User: How does a small protein grip a site that mixes exposed aromatic and aliphatic side chains with charged groups and open loop backbone? The target is DNA polymerase III subunit chi from Pseudomonadota, and the design is a 64-residue minibinder.

Target sequence: MTEVAFHFGAPNKLEYAGRLLRKAVGRGARLVVLGSHELVRRLDSHLWAQSPTEFLAHCVDGDPLASRSPVVLVTALRADWSSDRVLLNLSDAVPDGFDRFDRVIEVVSHDEEDRMAARARWKHYAQQGIAIQKHDLNLKGAA

Starting binder: NNNKKTRFFVFIKEKGGKWYATIILVETVDGVITVKPLGPQLIADTQAEIKKAAQERVLNKMEQ

Folding the sequences together gives this model.
Amino acid sequence: MTEVAFHFGAPNKLEYAGRLLRKAVGRGARLVVLGSHELVRRLDSHLWAQSPTEFLAHCVDGDPLASRSPVVLVTALRADWSSDRVLLNLSDAVPDGFDRFDRVIEVVSHDEEDRMAARARWKHYAQQGIAIQKHDLNLKGAA
Amino acid sequence: NNNKKTRFFVFIKEKGGKWYATIILVETVDGVITVKPLGPQLIADTQAEIKKAAQERVLNKMEQ
């Protein structure tokens, strides 16, 4: 059964995604990251950034190293991507094939259009009876 | 090893028409931190090749 976690209030979606991926892989997770061509290109460049950022092994879908990589960046969910990985959704729609995964992570920025699209995805998951967790990133900043 | 945590840092530079990568391995085993190069410096003719070589070396280490 698929479980979905929403992370709200990311000031920079790609920077947050990078930190989330590094933490998850450090805990032994393997992930598929779904996004547009532009988001995949930008995230790939971000993950290659050197110091002070810890390096994260990853590749773009279609690379011979994809099956070995802890993180694979994709623009569509091919049927061979499934429950052995966590799905990180950086797109604005409910992914076709999300139900092949045990866990889905949604990231939502401060942008109003992004928040409205995320609200539509939340409603979709809720209507299917999917367990949803909420993480409000703005509440961690209390001094 | 259940008490082992591994991190990688990859430094890539271009010099003299060649591309170089240095990979630093940081391991924590039972609270003890070690920092050392992961193998000799990588050399390749293109940026795409050096990135692939660095990724593969990191993956090889992760699979040990």

Reply: It has to cover greasy surface without stranding polar groups away from water. Here the binder's first strand pairs with the target backbone at F55, while its first helix lies across target W48, F55, L65 and R68. All structures here are generated by modelling, and all binding effects are predicted from them rather than measured. Each step is compared with the parent, meaning the best design so far.

User: What does V10F, in the binder's first strand, do?

Reply: It scores below the parent. Valine rests against target F55, and phenylalanine keeps that contact while also reaching W48. An extra aromatic contact looks attractive, but the ring may fit less comfortably than valine, whose compact, branched shape also suits a strand.

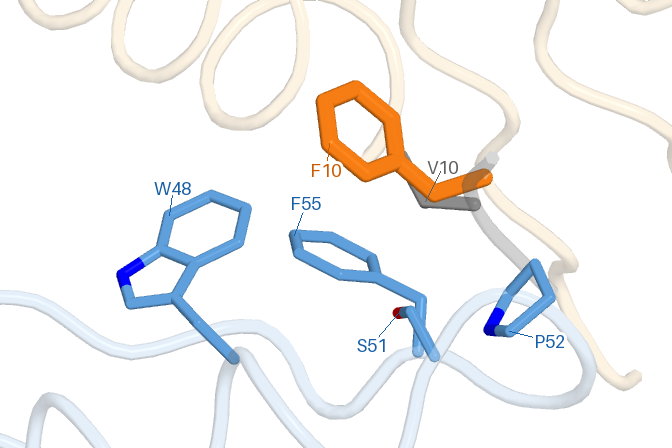
V10F, with the old side chain in gray, the new in orange, and target W48, S51, P52 and F55 in blue. Each close-up shows one of several predicted models, with close polar atoms joined by dashes; only those that persist from model to model count as bonds in the text.

User: And V10Y?

Reply: Predicted affinity falls. Where valine meets only F55, tyrosine touches target W48, T53 and F55 and hydrogen-bonds to the W48 backbone, while its own backbone pairs with T53. Binder A54 gains contact with F55, but binder M62 leaves target P70. Making room for the ring may shift the binder unfavorably.

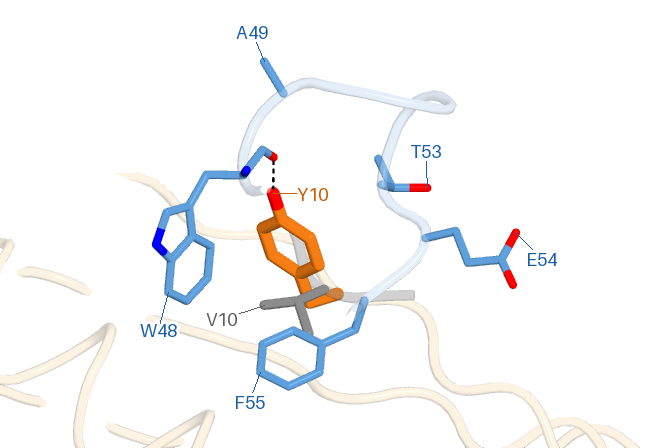
V10Y beside target W48, T53 and F55.

User: What about V10R?

Reply: This edit is predicted to diminish binding. Arginine keeps the target F55 contact, lies against W48 and hydrogen-bonds to its backbone. Binder K52 and A54 also pick up target L65 and F55, respectively. Every replacement tried here is larger than valine and adds contacts without benefit, which suggests that fit matters more than reach. V10 stays.

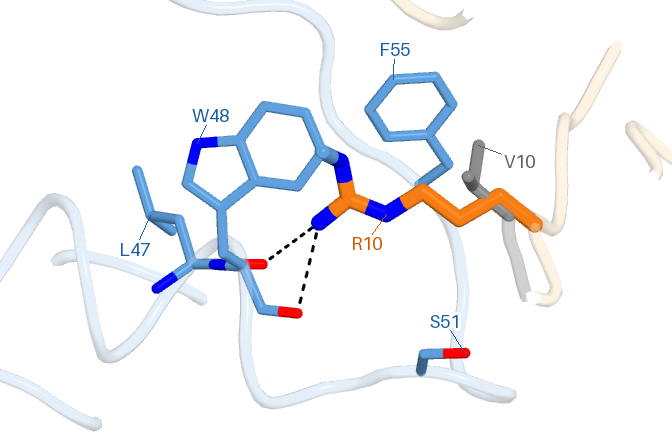
V10R with target L47, W48, S51 and F55.

User: How does K51F, in the binder's helix, fare?

Reply: The modelled interface deteriorates. Both lysine and phenylalanine lean on target W48, and binder M62 loses target P70. A rigid ring may adapt less well to the tryptophan than a flexible chain with a polar tip.

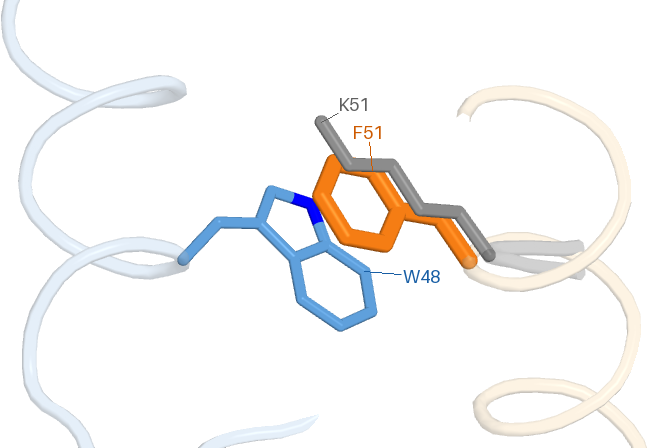
K51F next to target W48.

User: And K51T?

Reply: It is predicted to be harmful, so lysine remains. Threonine also touches target W48, and the contact between binder M62 and target P70 again disappears. Threonine is short and branches near the backbone, which helices tolerate poorly, and that may contribute.

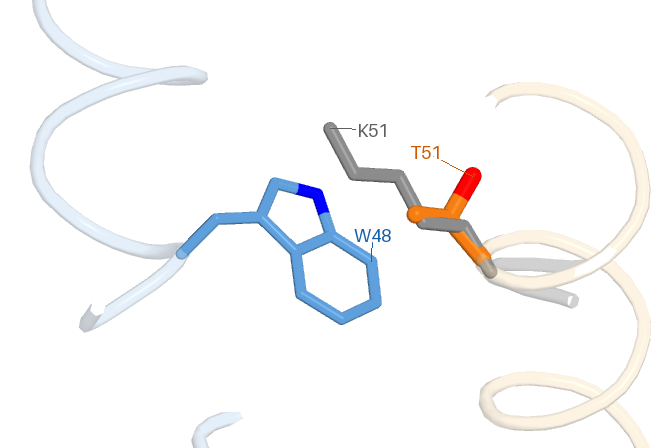
K51T next to target W48.

User: What happens with T6Y in the first strand?

Reply: It scores level with the parent and is not kept. Threonine and tyrosine both merely graze target E54, so the position seems peripheral. Binder M62 loses target P70 here too, a warning against blaming that loss alone for the earlier outcomes.

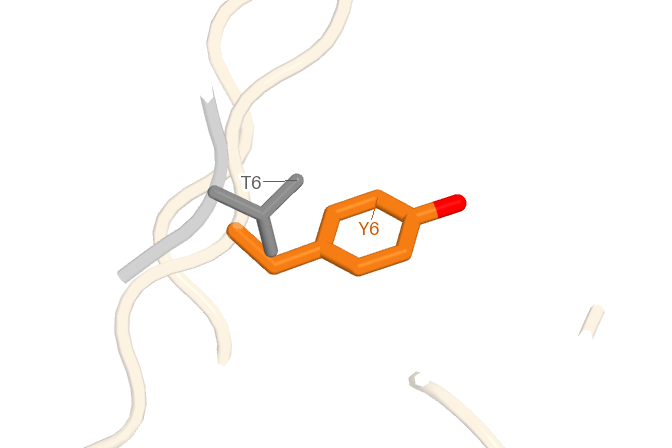
T6Y, with no target residue near enough to be drawn.

User: What does V58E do in the helix?

Reply: Predicted affinity falls sharply. Valine sits against target F55, as do binder F8 and V10. With glutamate, the binder cannot be placed reliably, so its new contacts are unknown. The likely problem is a charge entering a hydrophobic cluster, where it would give up water without compensation.

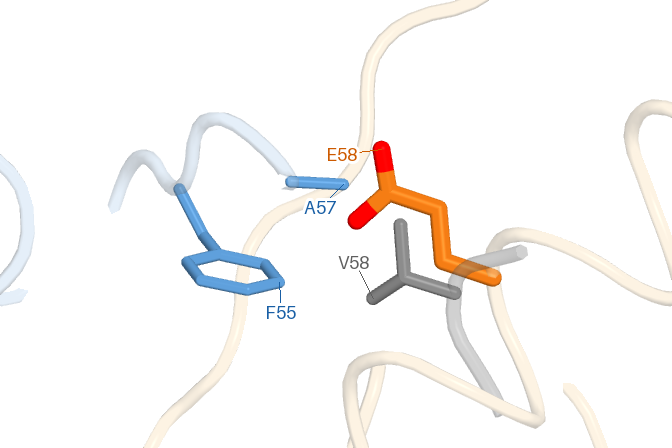
V58E with target F55 and A57.

User: And I12N, back on the strand?

Reply: The edit is predicted to be harmless, though it brings no gain and isoleucine stays. Asparagine still touches target W48. Binder V10 and A54 join it there as Q55 withdraws, and binder K51 forms a salt bridge with target D44. These adjustments may offset the loss of isoleucine's greasy surface.

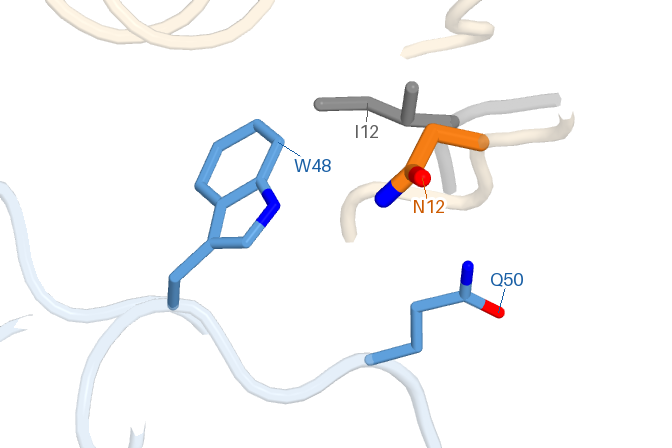
I12N near target W48 and Q50.

User: How about L59K in the helix?

Reply: It scores far below the parent. Leucine nestles against target L65 and R68, whereas the lysine variant has no dependable modelled placement. Plausibly, the edit both removes a well-fitting hydrophobic group and brings a positive charge close to the target's arginine.

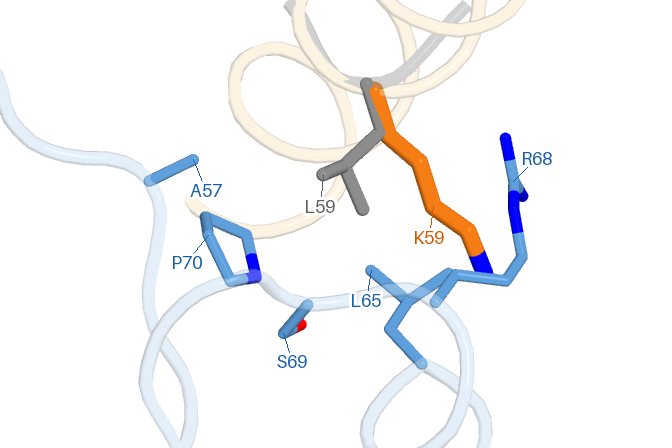
L59K laid onto the parent's pose, with target A57, L65, R68, S69 and P70.

User: What comes of K51Q?

Reply: Predicted affinity rises, and this variant becomes the parent. Glutamine lies against target W48 as lysine does. Elsewhere, binder V10 gains a backbone hydrogen bond with target S51, and binder L59 reaches target S69. Glutamine is uncharged, unlike lysine, and more flexible and helix-friendly than phenylalanine or threonine. That combination may let its neighbors settle better.

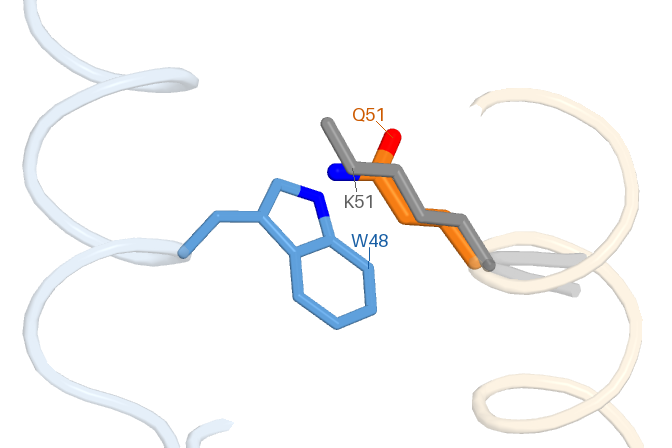
K51Q next to target W48.

User: On that parent, what does M62D do near the helix's end?

Reply: The modelled interface deteriorates badly. Methionine only brushes target A57 and P70 in this parent, and aspartate finds no lasting partner. Binder K52 gains a salt bridge with target D63, but binder Q55 trades target W48 and F55 for C59, and V10 loses its backbone pairing with target S51. Methionine's light contacts hardly explain so large an effect, so the new charge or a less stable helix may be unsettling the wider interface.

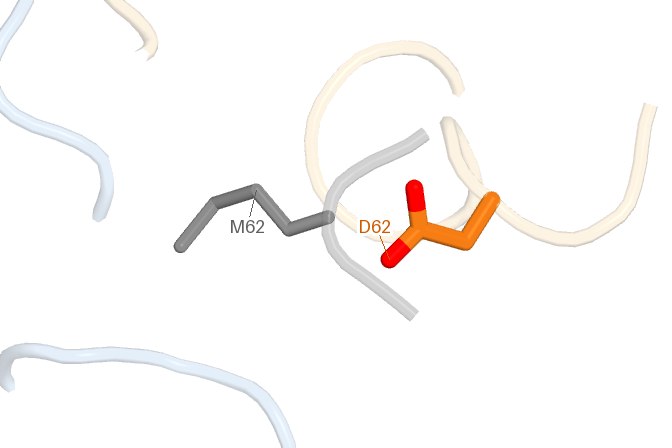
M62D, with the old binder laid onto the new pose and no target residue near enough to be drawn.

User: And its neighbor, E63M?

Reply: It is predicted to diminish binding greatly. Glutamate forms a salt bridge with target R68, which methionine can only rest against. Binder E56 also loses its salt bridge to R68, L59 slips off that residue, and V10 loses its backbone pairing with target S51. The acid probably helps hold the arginine where other binder residues can engage it.

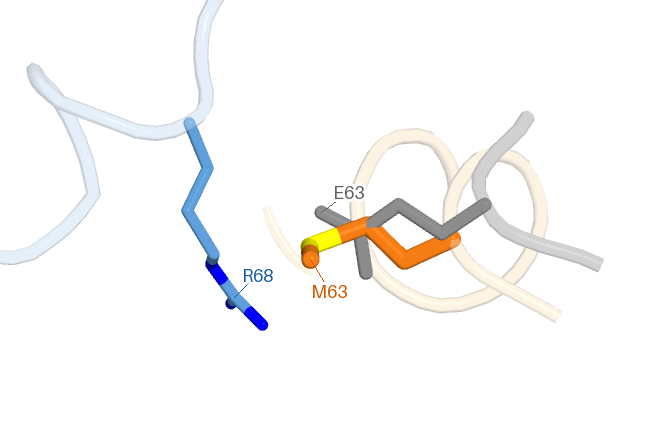
E63M beside target R68.

User: What about Q55Y, within the helix?

Reply: This variant scores below the parent. Glutamine touches target W48, F55, A57 and H58 and hydrogen-bonds to the H58 backbone. Tyrosine instead lies along H58, C59, L65 and S69, bonding to the L65 backbone. Binder E56 loses its salt bridge with target R68, and L59 loses target S69. The long ring seems to swing away from F55 and disturb nearby contacts.

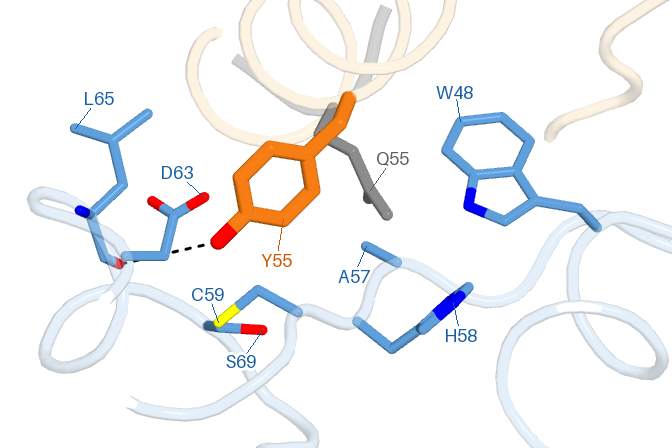
Q55Y among target W48, A57, H58, C59, L65 and S69.

User: How does F11K in the first strand turn out?

Reply: It is predicted to be harmful. Phenylalanine covers target P52, while lysine makes no persistent contact. Binder F9 takes up P52, but V10 loses its hydrogen bonding to target S51. Aromatic rings sit well against proline, and this one may help keep the strand close to the target loop.

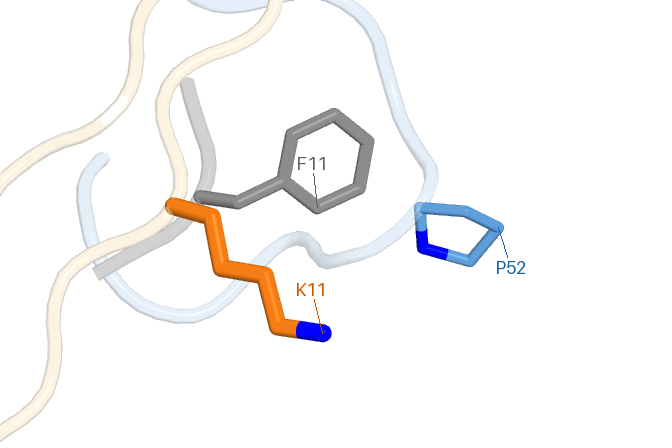
F11K beside target P52.

User: And I12M?

Reply: Predicted affinity is essentially unchanged, so the parent stands. Methionine meets target W48 just as isoleucine does. Together with the asparagine variant, this suggests a tolerant strand position.

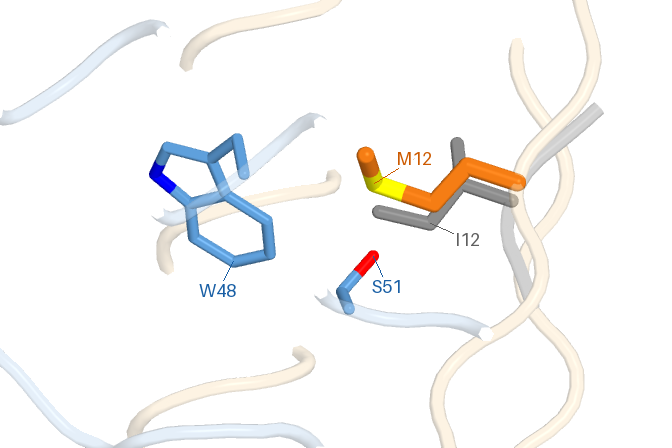
I12M near target W48 and S51.

User: What does Q55L do?

Reply: It is predicted to boost binding and is carried forward. Leucine keeps glutamine's contacts with target F55 and A57, gives up W48 and H58, and adds C59 and L65. The hydrogen bond to H58 goes, as do those between binder V10 and target S51, so they appear dispensable here. Leucine probably suits this largely nonpolar patch because it reaches L65 without abandoning F55, as tyrosine does.

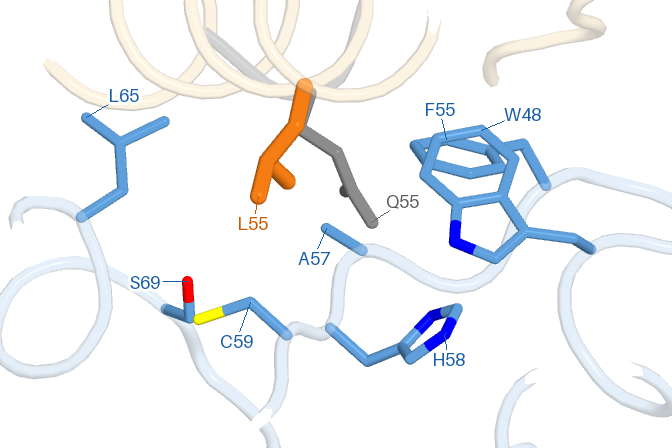
Q55L among target W48, F55, A57, H58, C59 and L65.

User: Which design ranks highest overall?

Reply: K51Q+Q55L, which scores far above the starting design and has a confidently modelled interface.

Final binder: NNNKKTRFFVFIKEKGGKWYATIILVETVDGVITVKPLGPQLIADTQAEIQKAALERVLNKMEQ

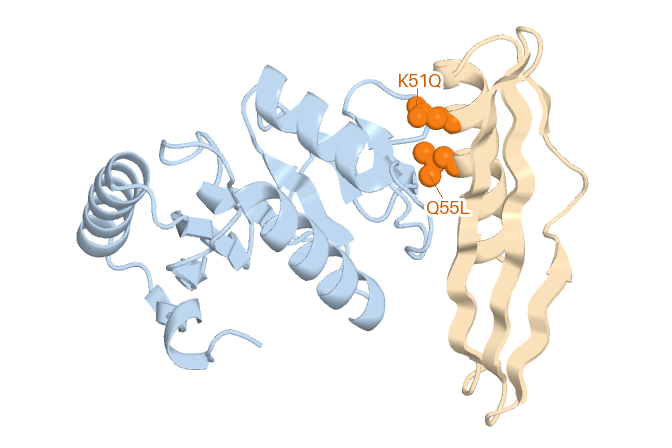
The whole final complex, with the target in pale blue, the binder in pale orange and the K51Q+Q55L side chains as orange spheres.

User: So what does this target want from a binder?

Reply: The predictions favor hydrophobic cover over target F55 and L65, supplied by binder F8 and V10 on the strand and L55, V58 and L59 on the helix. The strand's backbone pairs with the target at F55, and phenylalanine at binder position 11 is preferred to lysine near target P52. Beside target W48, neutral, flexible glutamine does best of the residues tried at binder position 51. Target R68 calls for acidic and polar partners, here binder E56, N60 and E63, though only E63 is tested by an edit.

Binder positions 6 and 12 accept the replacements tried. The predictions argue against bulky side chains at 10, phenylalanine or threonine at 51 and tyrosine at 55. They argue most strongly against putting glutamate at 58, lysine at 59 or aspartate at 62, each a charge in place of a hydrophobic side chain, and against removing the acid at 63.